# An antibody Fv against a Streptomyces DUF6086 family protein

The surface that this antibody Fv covered on its target, a DUF6086 family protein from Streptomyces, centred on a loop rich in glycine, aromatic and acidic residues. Polar strands lay on one side of the loop, and a helix bearing leucines and charged side chains lay on the other.

Target sequence: MSMNFDIGDETLWNPSNGAGRLFLRQLELFEAELNLPSGIGQGKYWGDPDTLEVDPVAYAEFVRTLVARHCRTGHSVILALSEGFVATAVALARRAGIDVRVPGDTRTTTAAVFTALDTRARELDRSMAC

Starting design: VH: QVQLVQSGAEVKKPGSSVKVSCKASGGTFRNYADSWVRQAPGQGLEYLGYIIPHRGSTRYNQKFKGRVTITADKSTSTAYMELSSLRSEDTAVYYCARDVYRKRTGTSDLYWGQGTMVTVSS VL: DVVMTQSPLSLPVTLGQPASISCRSSQSLQDLLGTNFLYWFQQRPGQSPRRLIYKGSNRASGVPDRFSGSGSGTDFTLKISRVEAEDVGVYYCMQGLEFPSTFGQGTKLEIK

Co-folded model of the target and the binder:
């Protein structure tokens, strides 16, 4: 079985249930950490729990906040544990037409962390079914 | 405004098949799912399955063991439900229901057909 | 399949008085994001079902505010604050979390 992440009449991502559910569990965790709704909701249709709708306005705010926090941390274990989720969220955001750029911090460490994240997001995009 | 109109009542013999249609009018529909639900006389509601026409995906209640097939014709905004190998316990009113997601407002509305009585008797 | 159990099955009510219908599921209807996939439907005599409440507590378009849904997890309630003559019919809860969607047995609301 699989899930569908839609924006209107377009499917952005069609993961297996395993991948989709893991993403949603992490999404819930980071919504709580940021105290910010993601704009992704299940049950777009009442008989189908596995179609989700992406609100691009809310999701843009969520992803940009997520990226800014990710690039600001100096804790290598936190970066390692979170990079997979953050990179997937960025790839999904870009498919939704959301521009995700390096945060406005001028530190070289911020730029290096963003470059790594951006590289991972482009790699994941090639593997994310739609 | 939005209307779902189903095909007329059917009387069928055991072992035969029935195909019920459900045509939507009064709107432009892009993001929707069509579900089928039945109700035996004097009893409650039972979910059969759905189709999401723009994706072409379907899902069926396994209780019916592949006897249910749901299809759609997007050009006529019509959904179909076919039930094969009919039994007397399949006697019921069959409803279609269209759940329409409205991207502009982020809301959904559920519309129902009038129901189609299918009677299975010897 | 998820089993949905309603009580009462028959609910005679005096016009103008409140009514309450209980629905219990055999497993939690709360998804990974905290949404309760519980729906309430009304079926007036001789009519198609009509959705009253979606996702636990949200009123569908055109449903009067005397109808409210509450609860979470496995226990849900539909309330009608002041019963009117047009409220006669059968009320169903339904779960939408685990395919196939399943309905409660129905509660027949009648005016005394």
């Amino acid at each position: 079985m699989s899930m569908n992440f839609d924006i209107g009449d377009e499917t952005l991502w069609n993961p297996s249930n395993g991948a989709g559910r893991l993403f949603l569990r992490q999404l819930e965790l980071f919504e709580a950490e940021l105290n910010l709704p993601s704009g992704i909701g299940q049950g777009k249709y009442w008989g189908d729990p596995d179609t989700l709708e992406v609100d691009p306005v809310a999701y843009a705010e969520f992803v940009r906040t997520l990226v800014a926090r990710h690039c600001r941390t100096g804790h290598s274990v936190i970066l390692a544990l979170s990079e997979g989720f953050v990179a997937t969220a960025v790839a999904l955001a870009r498919r939704a037409g959301i521009d995700v750029r390096v945060p406005g911090d001028t530190r070289t460490t911020t730029a290096a962390v963003f470059t790594a994240l951006d590289t991972r997001a482009r790699e994941l995009d090639r593997s994310m079914a739609c | 405004q939005v209307q779902l109109v189903q095909s007329g009542a059917e009387v069928k013999k055991p072992g035969s098949s029935v195909k019920v249609s459900c045509k939507a009018s009064g709107g432009t529909f892009r993001n929707y799912a069509d579900s089928w639900v039945r109700q035996a006389p004097g009893q409650g509601l039972e979910y059969l399955g759905y189709i999401i026409p723009h994706r072409g995906s379907t899902r069926y209640n396994q209780k019916f063991k592949g006897r249910v097939t749901i299809t759609a014709d997007k050009s006529t905004s019509t959904a179909y439900m076919e039930l094969s190998s009919l039994r007397s316990e399949d006697t019921a009113v069959y409803y279609c229901a269209r759940d329409v997601y409205r991207k502009r407002t982020g809301t959904s509305d559920l519309y129902w057909g009038q129901g189609t009585m299918v009677t299975v008797s010897s | 399949d998820v089993v949905m159990t309603q009580s009462p099955l028959s609910l005679p009510v005096t016009l103008g008085q409140p009514a309450s219908i209980s629905c219990r599921s055999s497993q939690s209807l709360q998804d990974l994001l905290g949404t309760n996939f519980l729906y309430w439907f009304q079926q007036r005599p001789g009519q198609s079902p009509r959705r009253l409440i979606y996702k636990g507590s949200n009123r569908a378009s055109g449903v009067p505010d005397r109808f409210s849904g509450s609860g979470s997890g496995t226990d849900f309630t539909l309330k009608i604050s002041r019963v009117e003559a047009e409220d006669v019919g059968v009320y169903y809860c339904m779960q939408g979390l685990e395919f196939p969607s399943t309905f409660g047995q129905g509660t027949k609301l009648e005016i005394k």

All structures and binding outcomes described here were computed, and none was measured. Binder residues are marked HC (heavy chain) or LC (light chain) and numbered sequentially along each chain, not by an antibody scheme. Unmarked residues belong to the target.

In the starting design, target W46 sat between the two chains, among residues including HC Y47, HC L110, HC W112, LC Y39 and LC F103. The heavy chain also covered Y45 and the strands, while CDR-L1 reached the helix. Each trial was made from, and compared with, the working design, meaning the best one up to that point.

## The helix face and CDR-H3

Trial 1, LC L32->I, was predicted to be neutral. Isoleucine lay against R21, L24 and R25 of the helix just as leucine had, suggesting that the branching of this CDR-L1 side chain mattered little. Leucine was retained.

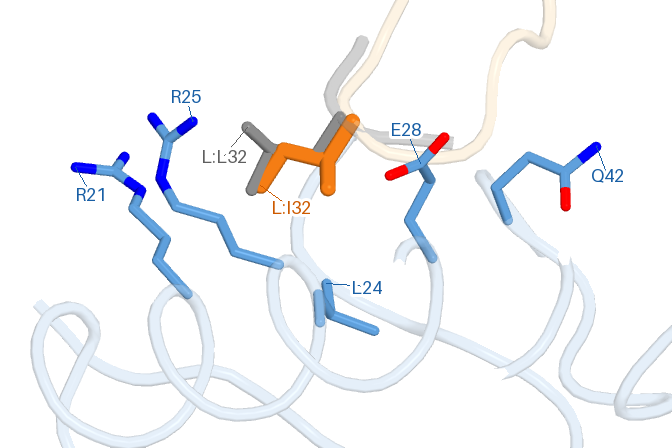
LC L32->I beside R21, L24 and R25, with the old side chain in gray, the new one in orange and target residues in blue. The close-ups each come from a single predicted structure, whose polar contacts are dashed; a bond that most other predictions lack is treated as absent in the text.

In trial 2, HC K103->P outperformed the working design in silico. The CDR-H3 lysine had only grazed G8, whereas proline rested against it, and HC N31 gained a hydrogen bond to K44. A compact ring can approach a glycine closely, and proline may also have steadied the binder loop. The mutation was carried forward.

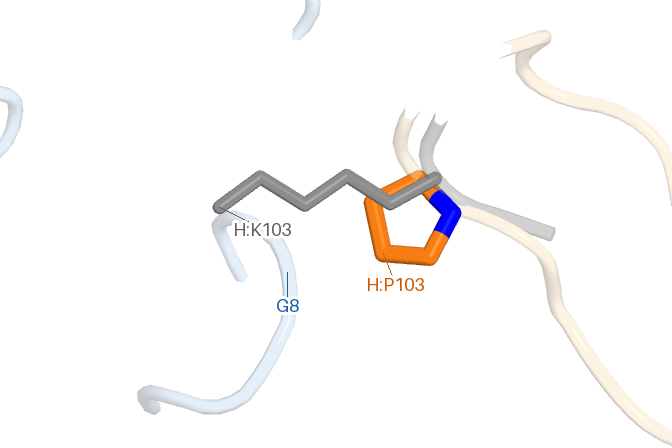
HC K103->P beside target G8.

Trial 3 combined HC D99->F with LC K55->T and was predicted to be strongly deleterious. The CDR-H3 aspartate had touched W46 and hydrogen-bonded to its backbone, while the CDR-L2 lysine had bonded to the backbone of Q42 and G43. The variant could not be placed reliably on the target. Crowding by phenylalanine or the short reach of threonine might have been responsible, and both mutations were dropped.

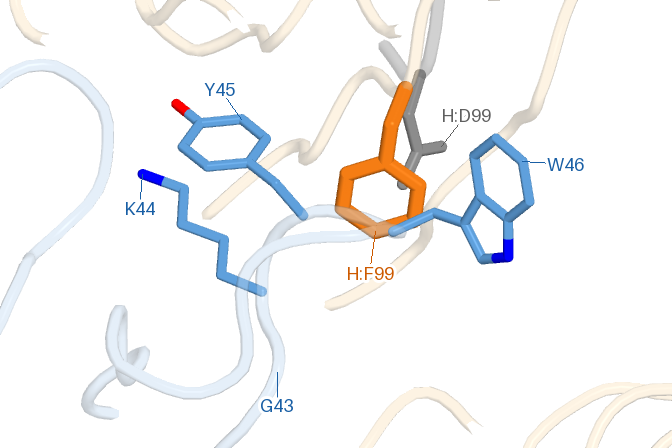
HC D99->F, laid onto the earlier design's pose, with G43, K44, Y45 and W46.

HC L110->T and LC L32->Q, paired in trial 4, underperformed by a wide margin in silico and were discarded. Threonine in CDR-H3 still met W46, and glutamine kept L24 and R25 but lost R21. Elsewhere some contacts formed, while HC R55 lost its bond to T51. A smaller, more polar neighbour may have enclosed the tryptophan less well, although the trial did not separate the two mutations.

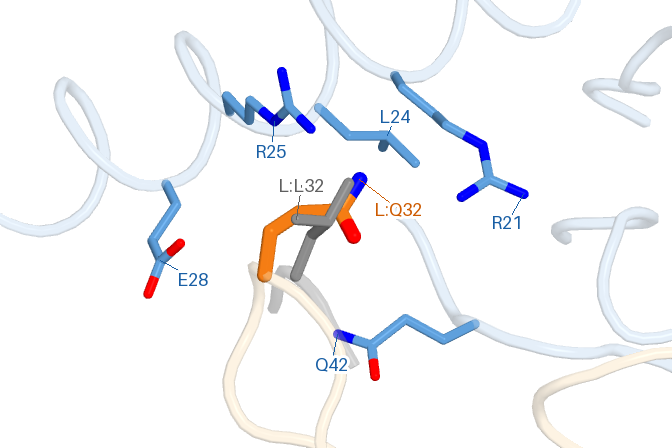
LC L32->Q with target R21, L24 and R25.

## The flanks of the central loop

Trial 5 introduced HC R55->Q and LC L97->T, a pair predicted to be deleterious. In CDR-H2, arginine had lain against N4, formed a salt bridge with D6 and hydrogen-bonded to T51. Glutamine hydrogen-bonded to all three but carried no charge. The CDR-L3 position stayed at the fringe of P49, and LC L32 lost contact with R21. The cost could not be assigned to either mutation, and neither was kept.

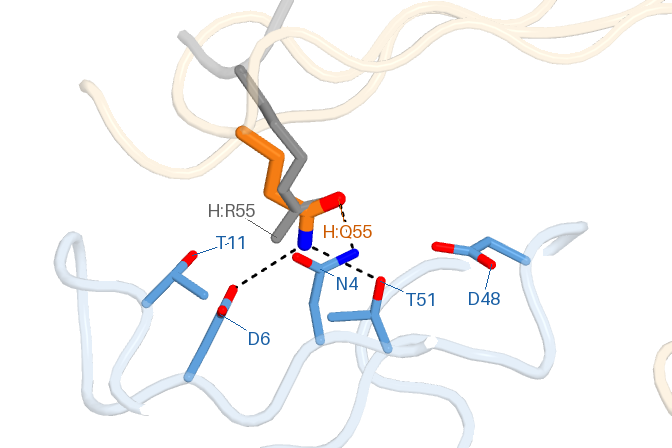
HC R55->Q near N4, D6 and T51.

With LC L33->D, trial 6 underperformed in silico. Leucine had rested on L27 and E28 of the helix, but aspartate left them and only skirted I40 and G41. The loss of nonpolar contact, perhaps with repulsion from E28 and E31, was a likely cause. Leucine stayed.

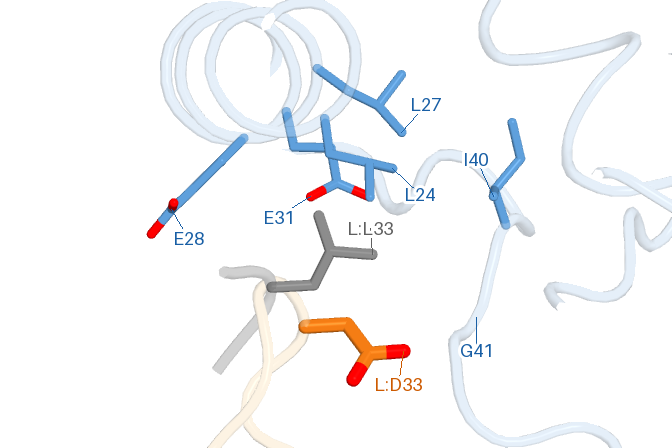
LC L33->D with target L27, E28, I40 and G41.

The mutation in trial 7, HC N31->V, was predicted to be severely deleterious and was set aside. This CDR-H1 asparagine had contacted D9 and hydrogen-bonded to K44, linking two target loops. No dependable pose emerged for the variant. Valine is similar in size but has no amide, so the position probably needed hydrogen bonding or could not accommodate branching so near the backbone.

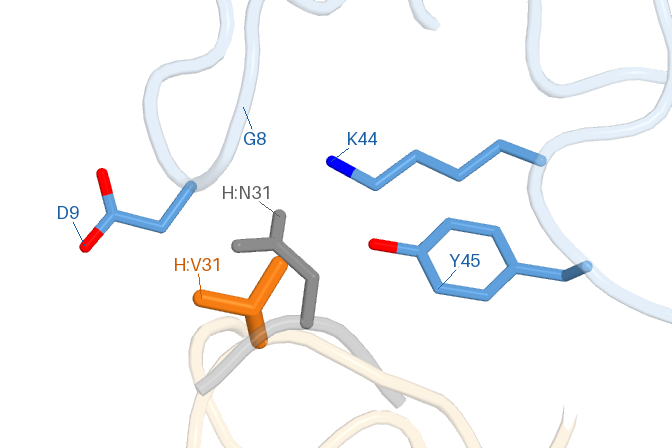
HC N31->V near G8, D9, K44 and Y45.

In trial 8, LC D31->G was predicted to be beneficial. Aspartate had pressed against Q42, which glycine hardly reached. However, the backbone of neighbouring LC L32 now hydrogen-bonded to Q42, and bonds formed from the HC Y32 backbone to Y45 and from HC S35 to W46. Removing the side chain may have let CDR-L1 settle against the target, outweighing a lost salt bridge between HC R59 and D50. Glycine entered the working design.

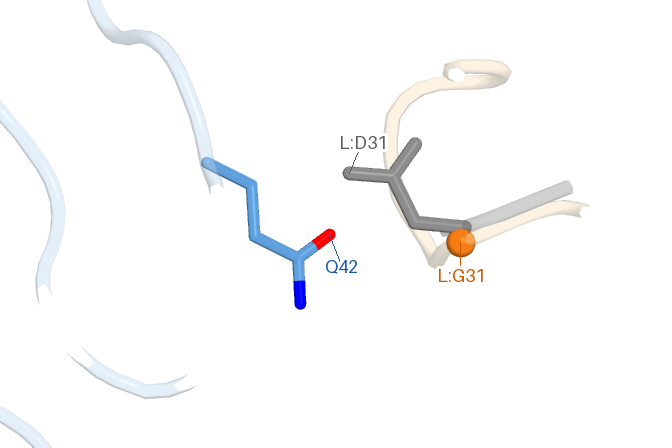
LC D31->G beside target Q42.

HC Y32->E, in trial 9, performed on a par with the working design in silico and was not adopted. Both residues hydrogen-bonded to Y45 through their own backbone, which probably explained why so different a side chain was tolerated in CDR-H1.

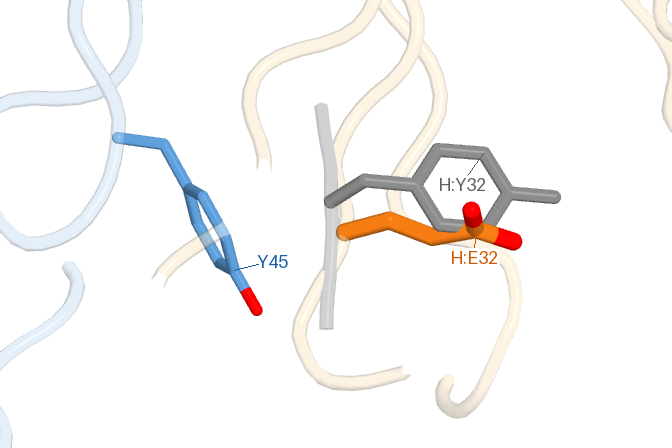
HC Y32->E beside target Y45.

For trial 10, HC R55->N, the prediction was neutral. Asparagine gave up the salt bridge to D6 and the bond to T51 and scarcely reached N4, while HC R59 regained its salt bridge with D50. The contacts of HC R55 thus appeared dispensable or readily offset, which cautioned against blaming trial 5 on lost charge alone. Arginine remained.

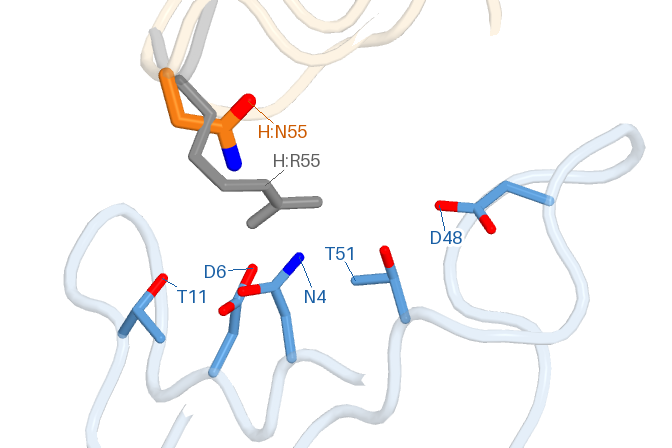
HC R55->N with target N4, D6 and T51.

Trial 11 made the mutation LC G31->E, which underperformed in silico. Glutamate gained a salt bridge with R21 and leaned on Q42, but the bond from the LC L32 backbone to Q42 disappeared. That bond was absent with both acidic residues here, suggesting that room for the backbone was worth more than added side-chain contact. Glycine was kept.

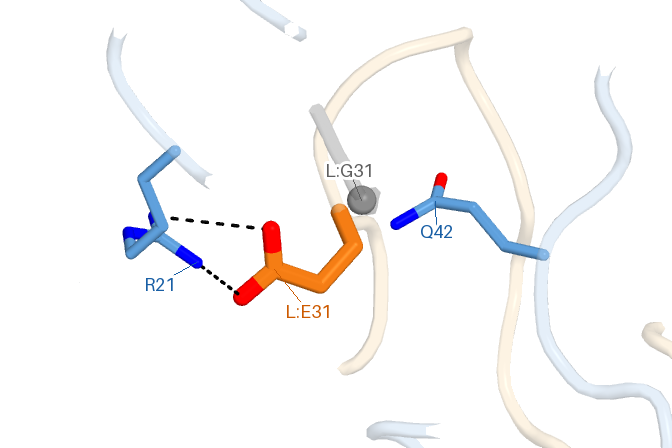
LC G31->E near R21 and Q42.

## The pocket around W46

Trial 12 joined HC S35->M to HC A97->F, and the variant greatly underperformed in silico. Serine had hydrogen-bonded to W46, and alanine had barely reached it. Both larger replacements contacted the tryptophan, but the serine's bond was gone, as were those from HC N31 to D9 and HC Y32 to Y45. Together they may have overfilled the pocket and shifted the target loop. Neither was carried forward.

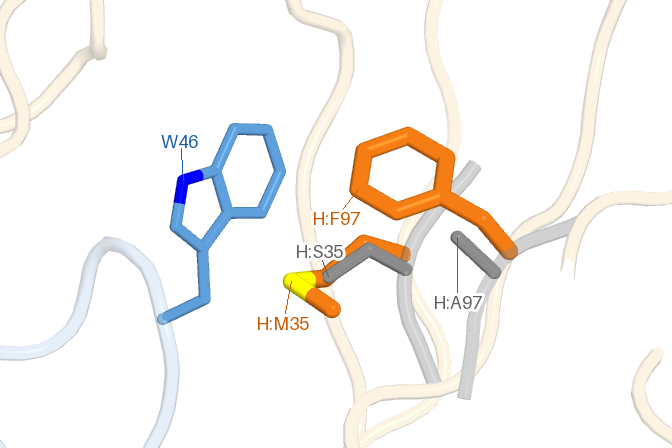
HC S35->M and HC A97->F around target W46.

HC D99->I was predicted to be neutral in trial 13. Isoleucine lay against Y45 and W46 but could not reproduce the aspartate's bond to the W46 backbone, and HC S35 also lost its bond to W46. Nonpolar contact and new interactions elsewhere, including LC L33 with Q42, may have compensated. Aspartate was retained, although losing it now seemed an insufficient explanation for trial 3.

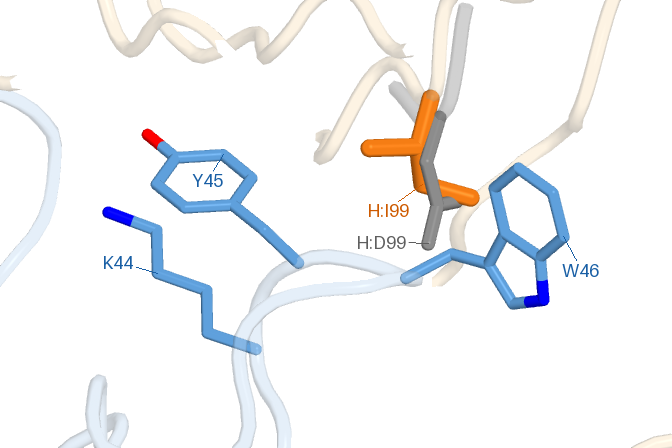
HC D99->I with K44, Y45 and W46.

## The light-chain rim and CDR-H2

In trial 14, HC I52->V together with LC L32->D outperformed the working design in silico. Valine preserved the CDR-H2 contact with Y45. Aspartate gave up R25 but kept R21, L24 and the backbone bond to Q42, and it added a salt bridge with R21. HC H54 also gained a hydrogen bond to D9. Charge pairing with the helix was a plausible contributor, but neither mutation was tested alone. Both were carried forward.

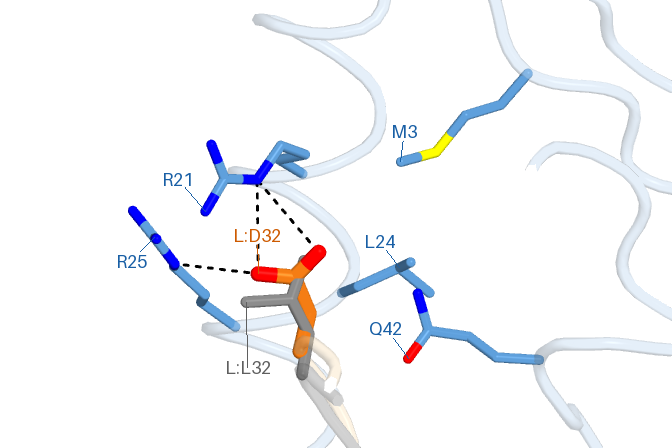
LC L32->D with target R21, L24, R25 and Q42.

Trial 15, LC F99->R, made no clear difference in silico and was not kept. The CDR-L3 phenylalanine had only brushed G47 and P49, whereas arginine formed salt bridges with D48 and D50. Meanwhile HC R59 lost its own bridge to D50, and HC Y47 and HC Y50 lost contact with G47, so the gains and losses may have cancelled.

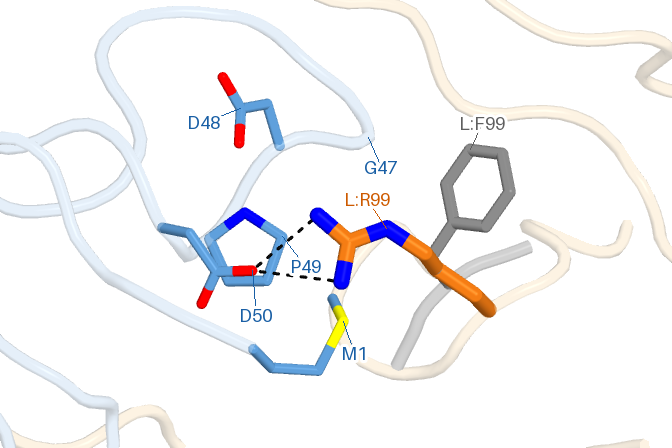
LC F99->R near G47, D48, P49 and D50.

LC F37->E, the mutation in trial 16, was predicted to be deleterious. The CDR-L1 ring had covered Q42 and G43, while glutamate made only marginal contact with Q42. A flat aromatic face probably suited this stretch of the loop better than a flexible, charged side chain. Phenylalanine stayed.

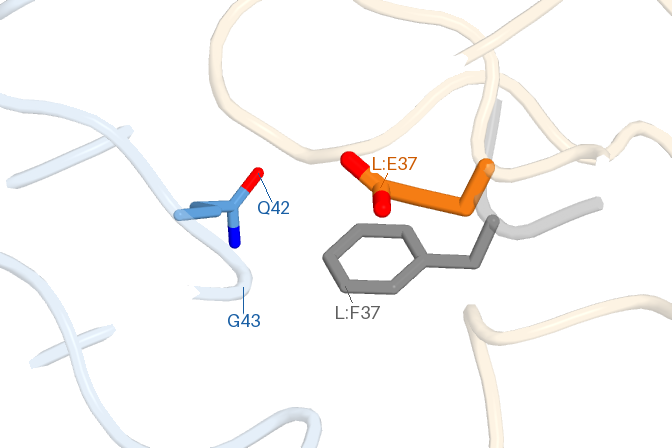
LC F37->E beside Q42 and G43.

## The interface as a whole

The best design was that of trial 14, carrying HC I52->V, HC K103->P, LC D31->G and LC L32->D. It far outperformed the starting design in silico, and its interface was modelled with confidence.

Final design: VH: QVQLVQSGAEVKKPGSSVKVSCKASGGTFRNYADSWVRQAPGQGLEYLGYIVPHRGSTRYNQKFKGRVTITADKSTSTAYMELSSLRSEDTAVYYCARDVYRPRTGTSDLYWGQGTMVTVSS VL: DVVMTQSPLSLPVTLGQPASISCRSSQSLQGDLGTNFLYWFQQRPGQSPRRLIYKGSNRASGVPDRFSGSGSGTDFTLKISRVEAEDVGVYYCMQGLEFPSTFGQGTKLEIK

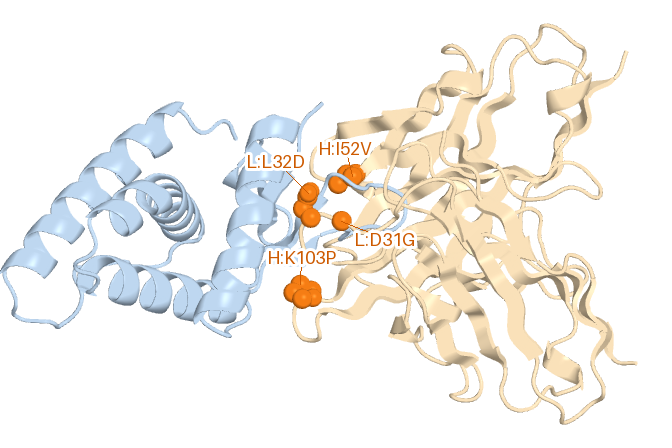
The final complex, with the target in pale blue, the binder in pale orange and side chains that differ from the start as orange spheres.

The predictions favored a binder that enclosed W46 in aromatic and aliphatic side chains from both chains, including HC L110, with small residues at HC 35 and HC 97. Around this pocket they favored a hydrogen-bonding asparagine at HC 31, proline at HC 103 against G8, leucine at LC 33 and an aromatic ring at LC 37. Glycine at LC 31 appeared to let the adjacent backbone bond to Q42. Aspartate at LC 32, facing R21, was favored in combination with valine at HC 52.

Glutamate at HC 32, asparagine at HC 55, isoleucine at HC 99 and arginine at LC 99 were tolerated without predicted gain. The changes to avoid were acidic residues at LC 31, LC 33 or LC 37, valine at HC 31 and, on the evidence of paired mutations only, added bulk or a more polar lining around W46. A new salt bridge did not by itself assure better predicted binding when existing contacts were lost along with it.